# Mutating an antibody Fv against actinodefensin-associated protein B

The target was actinodefensin-associated protein B from Actinomycetes.

Target sequence: MSTVKLAPQVTLTRLTYGGAVLMNGVNLAIAECDEAQTVAIDELLAGGVLEGQLAQVLIAAGWVVMSDAG

Starting Fv, numbered sequentially along each chain: VH: EVQLVQSGAEVKKPGASVKVSCKASGYTFIVRSIHWVRQAPGQGLEWIGGIIPIDGITKYRQKFQGRVTMTADTSTSTVYMELSSLRSEDTAVYYCARSPRSVSSLRNGVIFEVWGQGTLVTVSS VL: DVQVTQSPSSLSASVGDRVTITCRSSQSLVDSFGVNFLSWYLHKPGKAPQLLIYEASNRASGVPDRFSGSGSGTDFTLTISSLQPEDFATYYCMQSFDPDLTFGQGTKVEIK

In silico complex, binder last:
């Protein structure tokens, strides 16, 4: 089926004190993720199960996109 | 307490450059974007651009593309805006402003909740 | 570019008056969650701007409840229910839906 990847202008950067930030290079928006959210995002991007609300929220807000290559 | 403190007023001639600083305190500097907004005499507010300090990612309003450079020094928690090839119409008060993080909703947009005190830049012959 | 246009450009009012300012966008500012990327600012000469309203209708921290925002999509309103002496200022809407952020031209609220 499909997997997800970060949108083209989005980066995910791990913080040295824990958690991560999603950054949009086009509009300069930032979402700070706690450690649990960061783990879930990492699993999603590594091809994990597309389950629950997190993936849909990230897609709807434009942080990630569906990939057809699956 | 969250504060943005800007450098002092500048007087420049046309064709010169100006570099305005914005020193941040009271929050984790690298995880919030800093933007610059100006107001020329008798005019409204105008967004110039912004920077994300952690990676140095910038976005500039197209009108300023090629004349503006924004940088961040994480060791001093300071953002700089440099505007080159100054013209008389660049006379304005320049403000830095911080956008808060997106809270719980993972929203993908910006607002300006905290502002610096402003820096008057005068460009005159 | 997304343009936002305010009306009126200026108004005169007395303390206690109800004041309404409109902001119209050239494009819709609402996303698929129903969030409107419009904010309102107050600006007095010699002071930094102050955030009043974000996401069209949410008051920023510390903003008195006489300030309210409404609207969705392209048409937005800032209402001051009972004008106070400290409210004489210039008010700006700003859109942040498009990455090239734009402010309205401003509405100056003056003492009658």
């Amino acid at each position: 089926m499909s997997t997800v990847k970060l949108a083209p202008q989005v980066t995910l950067t791990r913080l040295t004190y824990g958690g991560a930030v999603l950054m949009n290079g086009v509009n300069l928006a930032i979402a700070e993720c706690d450690e649990a959210q960061t783990v879930a995002i990492d699993e999603l991007l590594a091809g994990g199960v597309l389950e629950g609300q997190l993936a849909q929220v990230l897609i709807a807000a434009g942080w990630v996109v569906m990939s057809d290559a699956g | 307490e969250v504060q943005l403190v800007q450098s002092g007023a500048e007087v420049k001639k046309p064709g010169a450059s100006v570099k305005v600083s914005c020193k941040a305190s009271g929050y984790t500097f690298i995880v919030r974007s800093i933007h610059w907004v100006r107001q020329a005499p008798g005019q409204g507010l105008e967004w110039i651009g912004g920077i994300i300090p952690i990676d140095g990612i910038t976005k500039y309003r197209q009108k300023f593309q090629g004349r503006v450079t924004m940088t961040a020094d994480t060791s001093t928690s300071t953002v700089y805006m440099e505007l080159s090839s100054l013209r008389s119409e660049d006379t304005a008060v320049y403000y830095c402003a911080r956008s808060p993080r997106s809270v719980s909703s993972l929203r993908n947009g910006v607002i300006f909740e905290v502002w610096g005190q402003g820096t008057l830049v005068t460009v005159s012959s | 570019d997304v343009q936002v246009t305010q009306s009126p450009s200026s108004l005169s009012a007395s303390v206690g008056d109800r004041v309404t300012i409109t902001c119209r966008s050239s494009q819709s500012l609402v996303d698929s969650f129903g969030v409107n990327f419009l904010s309102w600012y107050l600006h007095k000469p010699g002071k930094a701007p102050q955030l009043l309203i974000y996401e069209a209708s949410n008051r920023a921290s510390g903003v008195p409840d006489r300030f309210s925002g409404s609207g969705s999509g392209t048409d937005f309103t800032l209402t001051i229910s009972s004008l106070q002496p400290e409210d004489f200022a210039t008010y700006y809407c700003m859109q942040s839906f498009d990455p090239d952020l734009t402010f309205g031209q401003g509405t100056k609220v003056e003492i009658k």

All structures and binding effects came from computation, not from experiment.

Step 1. Heavy-chain Arg101→Tyr/Asn108→Tyr replaced an arginine touching target Glu32 and an asparagine hydrogen-bonded to target Asn27 and Ala61. The variant was predicted to be a weaker binder than the starting design. It could not be placed reliably on the target, so its contacts offered no explanation.

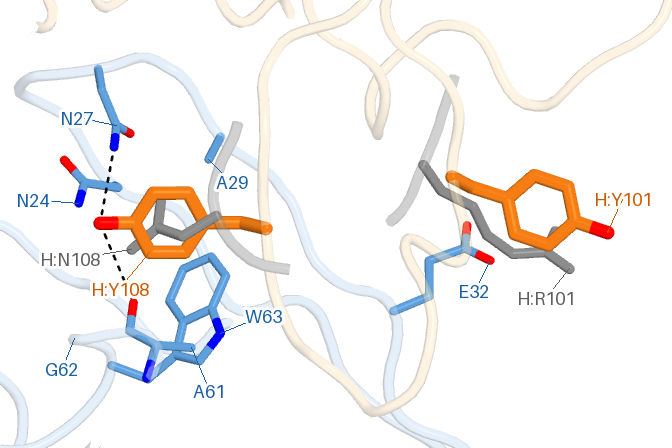
Heavy-chain Arg101→Tyr/Asn108→Tyr near target Asn27, Glu32 and Trp63, with old side chains gray, new ones orange and target residues blue. The close-ups each come from a single predicted structure, whose polar contacts are dashed; only those that persist from model to model count as bonds in the text.

Step 2. Heavy-chain Ser102→Lys/light-chain Pro99→Arg changed a serine hydrogen-bonded to the target's Ile30 backbone and a proline resting on target Val26 and Asn27. Introducing them gave looser predicted binding. The pose was uncertain, though long, charged side chains may have crowded these sites.

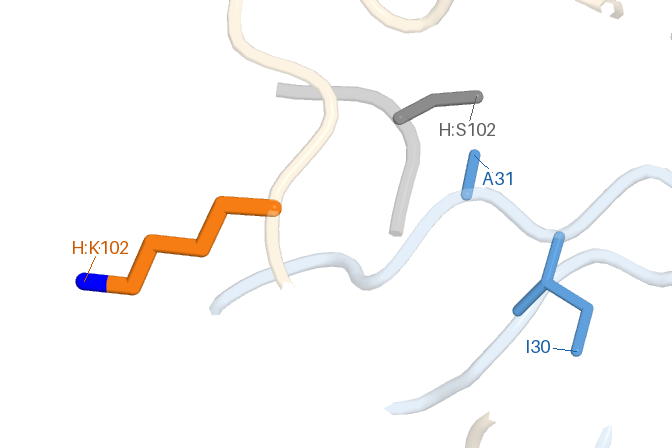
Heavy-chain Ser102→Lys, laid onto the earlier pose, beside target Ile30 and Ala31.

Step 3. Heavy-chain Asp55→Arg/Arg101→Ser altered residues touching target Met23 and Glu32, respectively. Grafting the pair onto the starting design improved its modelled grip, and both were kept. Arg55 still met target Met23, while Ser101 hydrogen-bonded to the target backbone at Ile30 and Glu32, although some contacts elsewhere were lost. A small side chain probably let the loop approach this strand, but either mutation could have contributed.

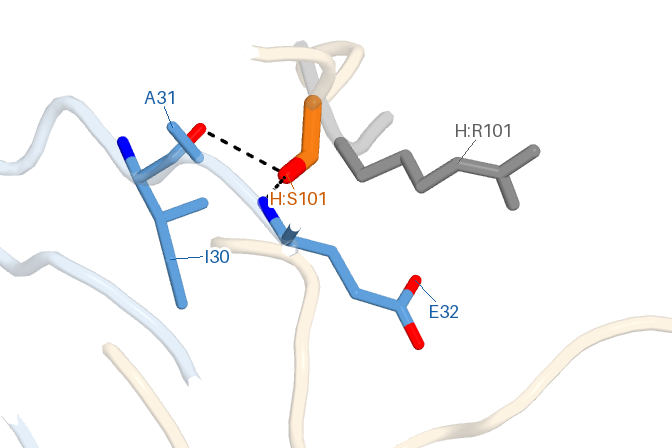
Heavy-chain Arg101→Ser beside target Ile30, Ala31 and Glu32.

Step 4. Heavy-chain Ser101→Tyr/Asn108→Met replaced that serine and the asparagine, which now hydrogen-bonded to target Asn24, Asn27 and Ala61. The variant was predicted to be a far weaker binder than the best design so far. No dependable pose emerged, but the larger side chains plausibly disrupted closely fitted hydrogen bonds.

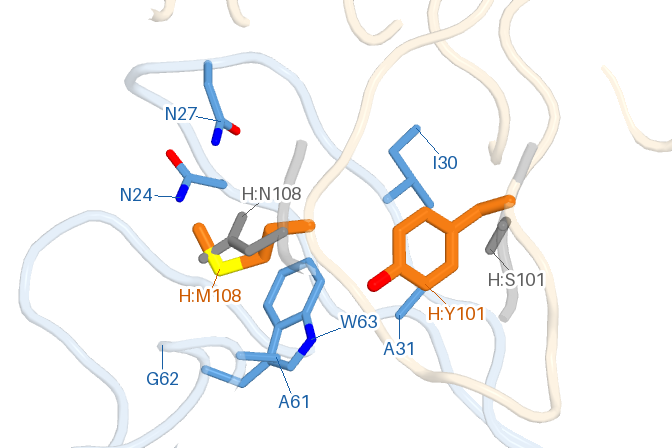
Heavy-chain Ser101→Tyr/Asn108→Met near target Asn24, Asn27, Ile30 and Trp63.

Step 5. Heavy-chain Arg55→Leu/Asn108→Glu changed the arginine on target Met23 and the same hydrogen-bonding asparagine. With these introduced, computed binding was looser. Leu55 touched target Thr11 and Met23, but Glu108 made no lasting contact, and heavy-chain Ser101 lost its bonds to the target backbone. Glutamate lacks asparagine's side-chain hydrogen-bond donor, which probably mattered here.

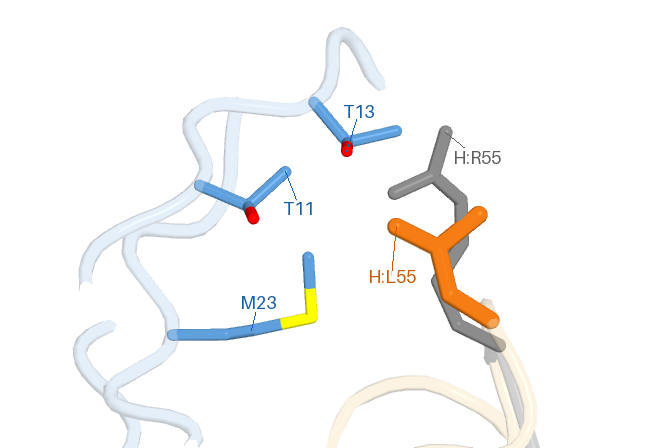
Heavy-chain Arg55→Leu beside target Thr11, Thr13 and Met23.

Step 6. Heavy-chain Ser102→Gly/Leu106→Tyr replaced residues that only grazed the target, around Ile30 and at Ala61, respectively. Adding them left the predicted grip about the same, and neither was kept. Gly102 made a backbone hydrogen bond with target Ile30, and Tyr106 lay against target Ala61 and Trp63. Heavy-chain Asn108 lost contact with that tryptophan, perhaps offsetting the gains.

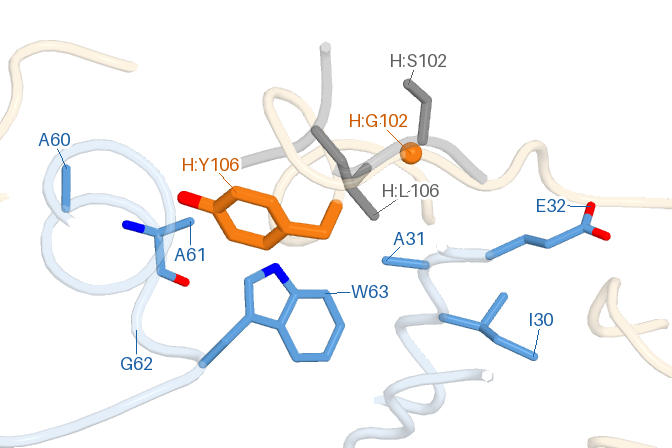
Heavy-chain Ser102→Gly/Leu106→Tyr near target Ile30, Ala61 and Trp63.

Step 7. Heavy-chain Ile57→Leu/Thr58→Ser altered neighbors that both brushed target Leu28. The variant was predicted to be about as effective a binder and was set aside. Leu57 settled against target Leu28 while Ser58 stayed marginal, suggesting that this edge of the interface tolerated conservative changes.

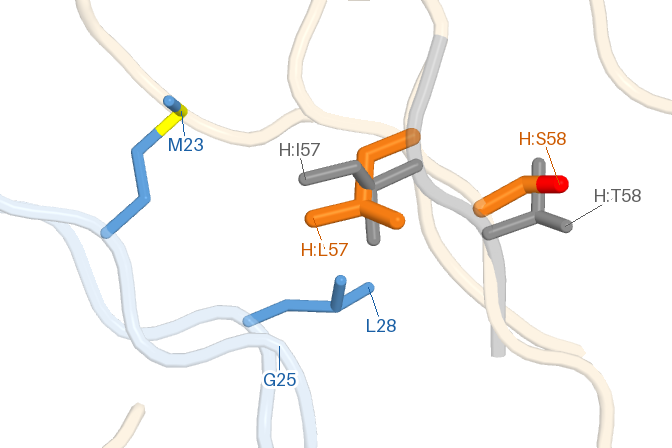
Heavy-chain Ile57→Leu/Thr58→Ser beside target Met23, Gly25 and Leu28.

Step 8. Heavy-chain Arg32→Ala/Ser101→Arg replaced an arginine salt-bridged to target Glu32 and the serine bonded to the target backbone. Introducing them loosened predicted binding. Ala32 scarcely reached target Ile30, while Arg101 took over the salt bridge but lacked the serine's hydrogen bonds. Together with step 3, this suggested that position 101 suited a small residue.

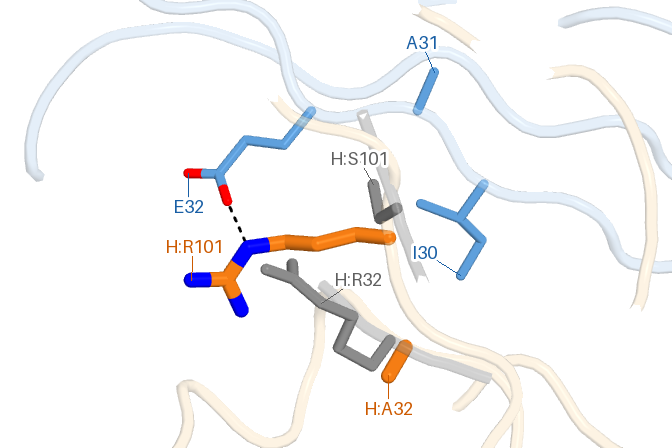
Heavy-chain Arg32→Ala/Ser101→Arg beside target Ile30, Ala31 and Glu32.

Step 9. Heavy-chain Ile52→Met/Lys59→Ile changed residues lying against target Leu28, the isoleucine also touching target Met23. Grafting them onto the best design so far loosened its modelled grip. Both positions kept their partners, with Met52 adding target Ile30 and Ile59 adding target Asn27, so the contacts did not explain the decline.

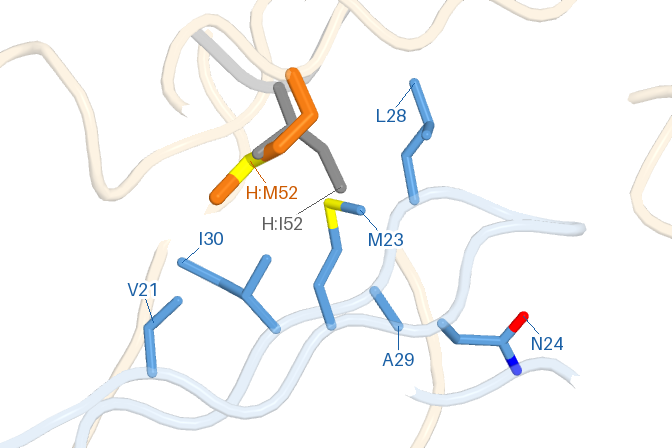
Heavy-chain Ile52→Met among target Met23, Leu28 and Ile30.

Step 10. Heavy-chain Leu106→Phe/light-chain Phe33→Leu replaced a leucine skimming target Ala61 and a phenylalanine resting on target Ala60. The variant was a stronger predicted binder, and both mutations were carried forward. Phe106 nestled among target Leu22, Ala31, Cys33, Gln37, Leu54, Val57 and Leu58, and its backbone hydrogen-bonded to target Trp63. Light-chain Leu33 touched target Ala60 and Ala61. Filling the largely hydrophobic pocket was the likeliest benefit, although neither mutation was tested alone. The tyrosine of step 6 had stayed outside, perhaps because its hydroxyl was costly to bury.

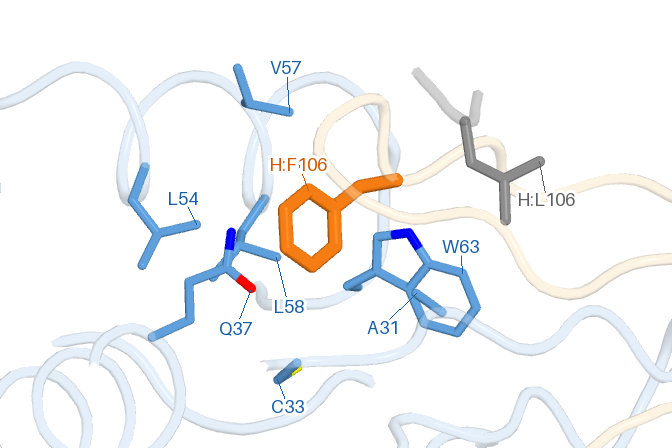
Heavy-chain Leu106→Phe with target Cys33, Leu54, Val57, Leu58 and Trp63.

Step 11. Heavy-chain Ser33→Tyr/Ile54→Leu changed a serine hydrogen-bonded to the target's Leu28 backbone and an isoleucine touching target Thr13 and Met23. Their introduction gave far looser computed binding. The variant had no trustworthy pose, though tyrosine may have been too large for the serine's site.

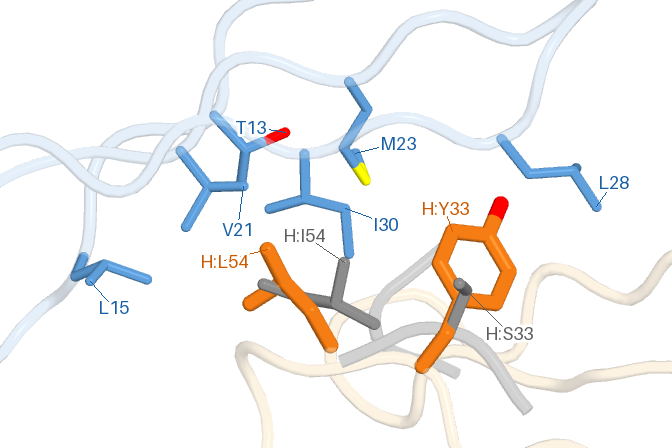
Heavy-chain Ser33→Tyr/Ile54→Leu near target Thr13, Met23 and Leu28.

Step 12. Heavy-chain Arg32→Ala/Pro100→Met replaced the arginine paired with target Glu32 and a proline with no persistent target contact. Adding them improved the predicted grip, and both were retained. Ala32 only brushed target Ile30, and Met100 found no stable partner. Heavy-chain Val103 gained contact with target Glu32, while heavy-chain Ser102 lost a backbone bond to target Ile30. The contacts did not clearly explain the gain, which may have reflected a change in loop shape, but the salt bridge appeared dispensable.

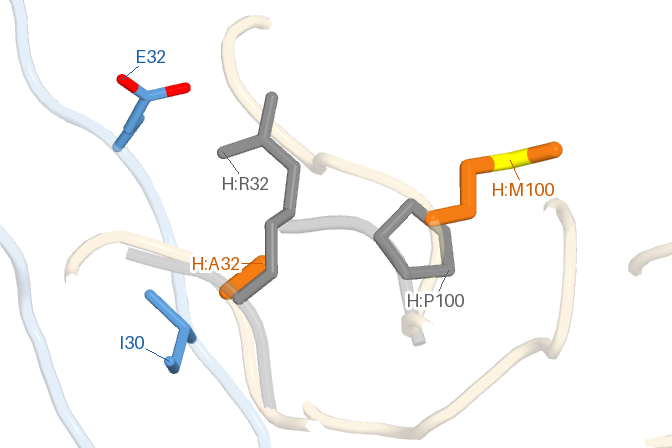
Heavy-chain Arg32→Ala/Pro100→Met near target Ile30 and Glu32.

Step 13. Heavy-chain Ser33→Ala/light-chain Ser32→Leu replaced serines hydrogen-bonded to the target backbone at Leu28 and Ala60, respectively. The variant was modelled as a roughly equal binder and was not adopted. Both bonds disappeared, and neither new residue made much contact. Those bonds therefore seemed to contribute little, consistent with bulk having been a problem in step 11.

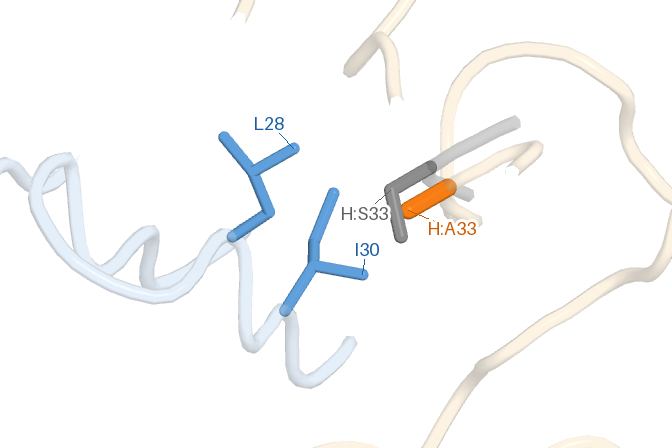
Heavy-chain Ser33→Ala beside target Leu28 and Ile30.

Step 14. Heavy-chain Val31→Leu/Asn108→Thr changed a valine touching target Leu15, Val21 and Glu32, and the asparagine bonded to target Asn24, Asn27 and Ala61. With both introduced, predicted binding was far looser. Leu31 lost target Val21, while Thr108 lay against target Ala61 and Trp63 without hydrogen bonds. The shorter, branched threonine probably could not span the amide's partners, although the leucine may have shared the cost.

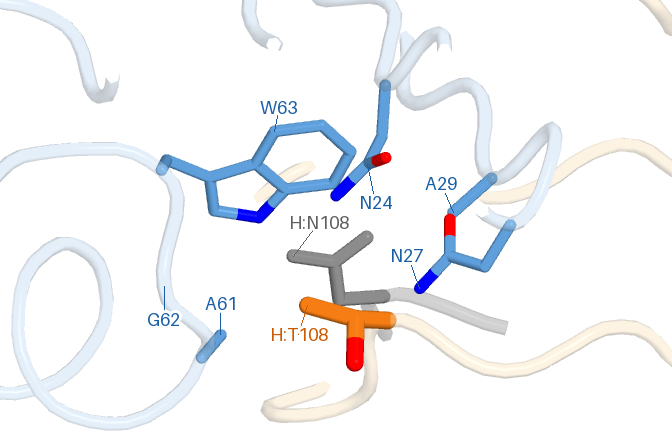
Heavy-chain Asn108→Thr among target Asn24, Asn27, Ala61 and Trp63.

Step 15. Heavy-chain Arg107→Gly/Asn108→Thr replaced an arginine grazing target Ala29 and Trp63, along with the same asparagine. Grafting them onto the best design so far greatly loosened its modelled grip. Gly107 held no contact, Thr108 kept only its backbone bond to target Asn27 from the hydrogen-bond network, and heavy-chain Phe106 lost target Leu22, Ala31 and Cys33. Threonine, shared with step 14, was a likely cause, though glycine may also have made the loop too flexible.

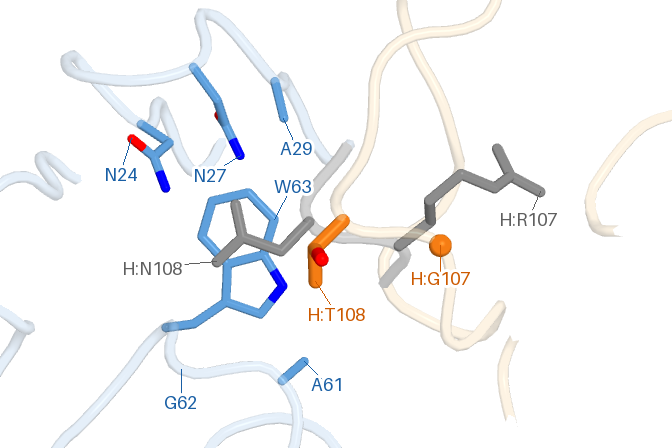
Heavy-chain Arg107→Gly/Asn108→Thr near target Asn27, Ala29, Ala61 and Trp63.

The best design overall came from step 12, combining heavy-chain Arg32→Ala/Asp55→Arg/Pro100→Met/Arg101→Ser/Leu106→Phe with light-chain Phe33→Leu. It was predicted to bind far better than the start, with moderate confidence in its interface.

Final sequence: VH: EVQLVQSGAEVKKPGASVKVSCKASGYTFIVASIHWVRQAPGQGLEWIGGIIPIRGITKYRQKFQGRVTMTADTSTSTVYMELSSLRSEDTAVYYCARSMSSVSSFRNGVIFEVWGQGTLVTVSS VL: DVQVTQSPSSLSASVGDRVTITCRSSQSLVDSLGVNFLSWYLHKPGKAPQLLIYEASNRASGVPDRFSGSGSGTDFTLTISSLQPEDFATYYCMQSFDPDLTFGQGTKVEIK

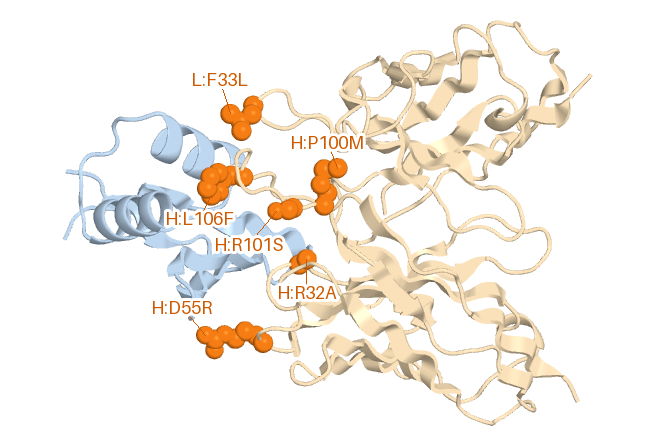
The final complex, with the target pale blue, the binder pale orange and side chains differing from the start as orange spheres.

Against this target, the predictions favored two heavy-chain anchors: phenylalanine at 106 in the hydrophobic pocket beside target Leu54, Val57 and Leu58, and asparagine at 108 bonded to target Asn24, Asn27 and Ala61. Every variant replacing that asparagine fared worse, although each carried a second mutation. The preferred designs also had a small serine at heavy-chain 101 and kept the aliphatic heavy-chain Val31, Ile52 and Ile54 across target Leu15, Val21, Met23 and Leu28. Bulky residues at heavy-chain 33 and 101 appeared best avoided, as did the pairing of long, positive side chains at heavy-chain 102 and light-chain 99. A salt bridge to target Glu32 was not required, and extra contacts alone did not ensure tighter predicted binding.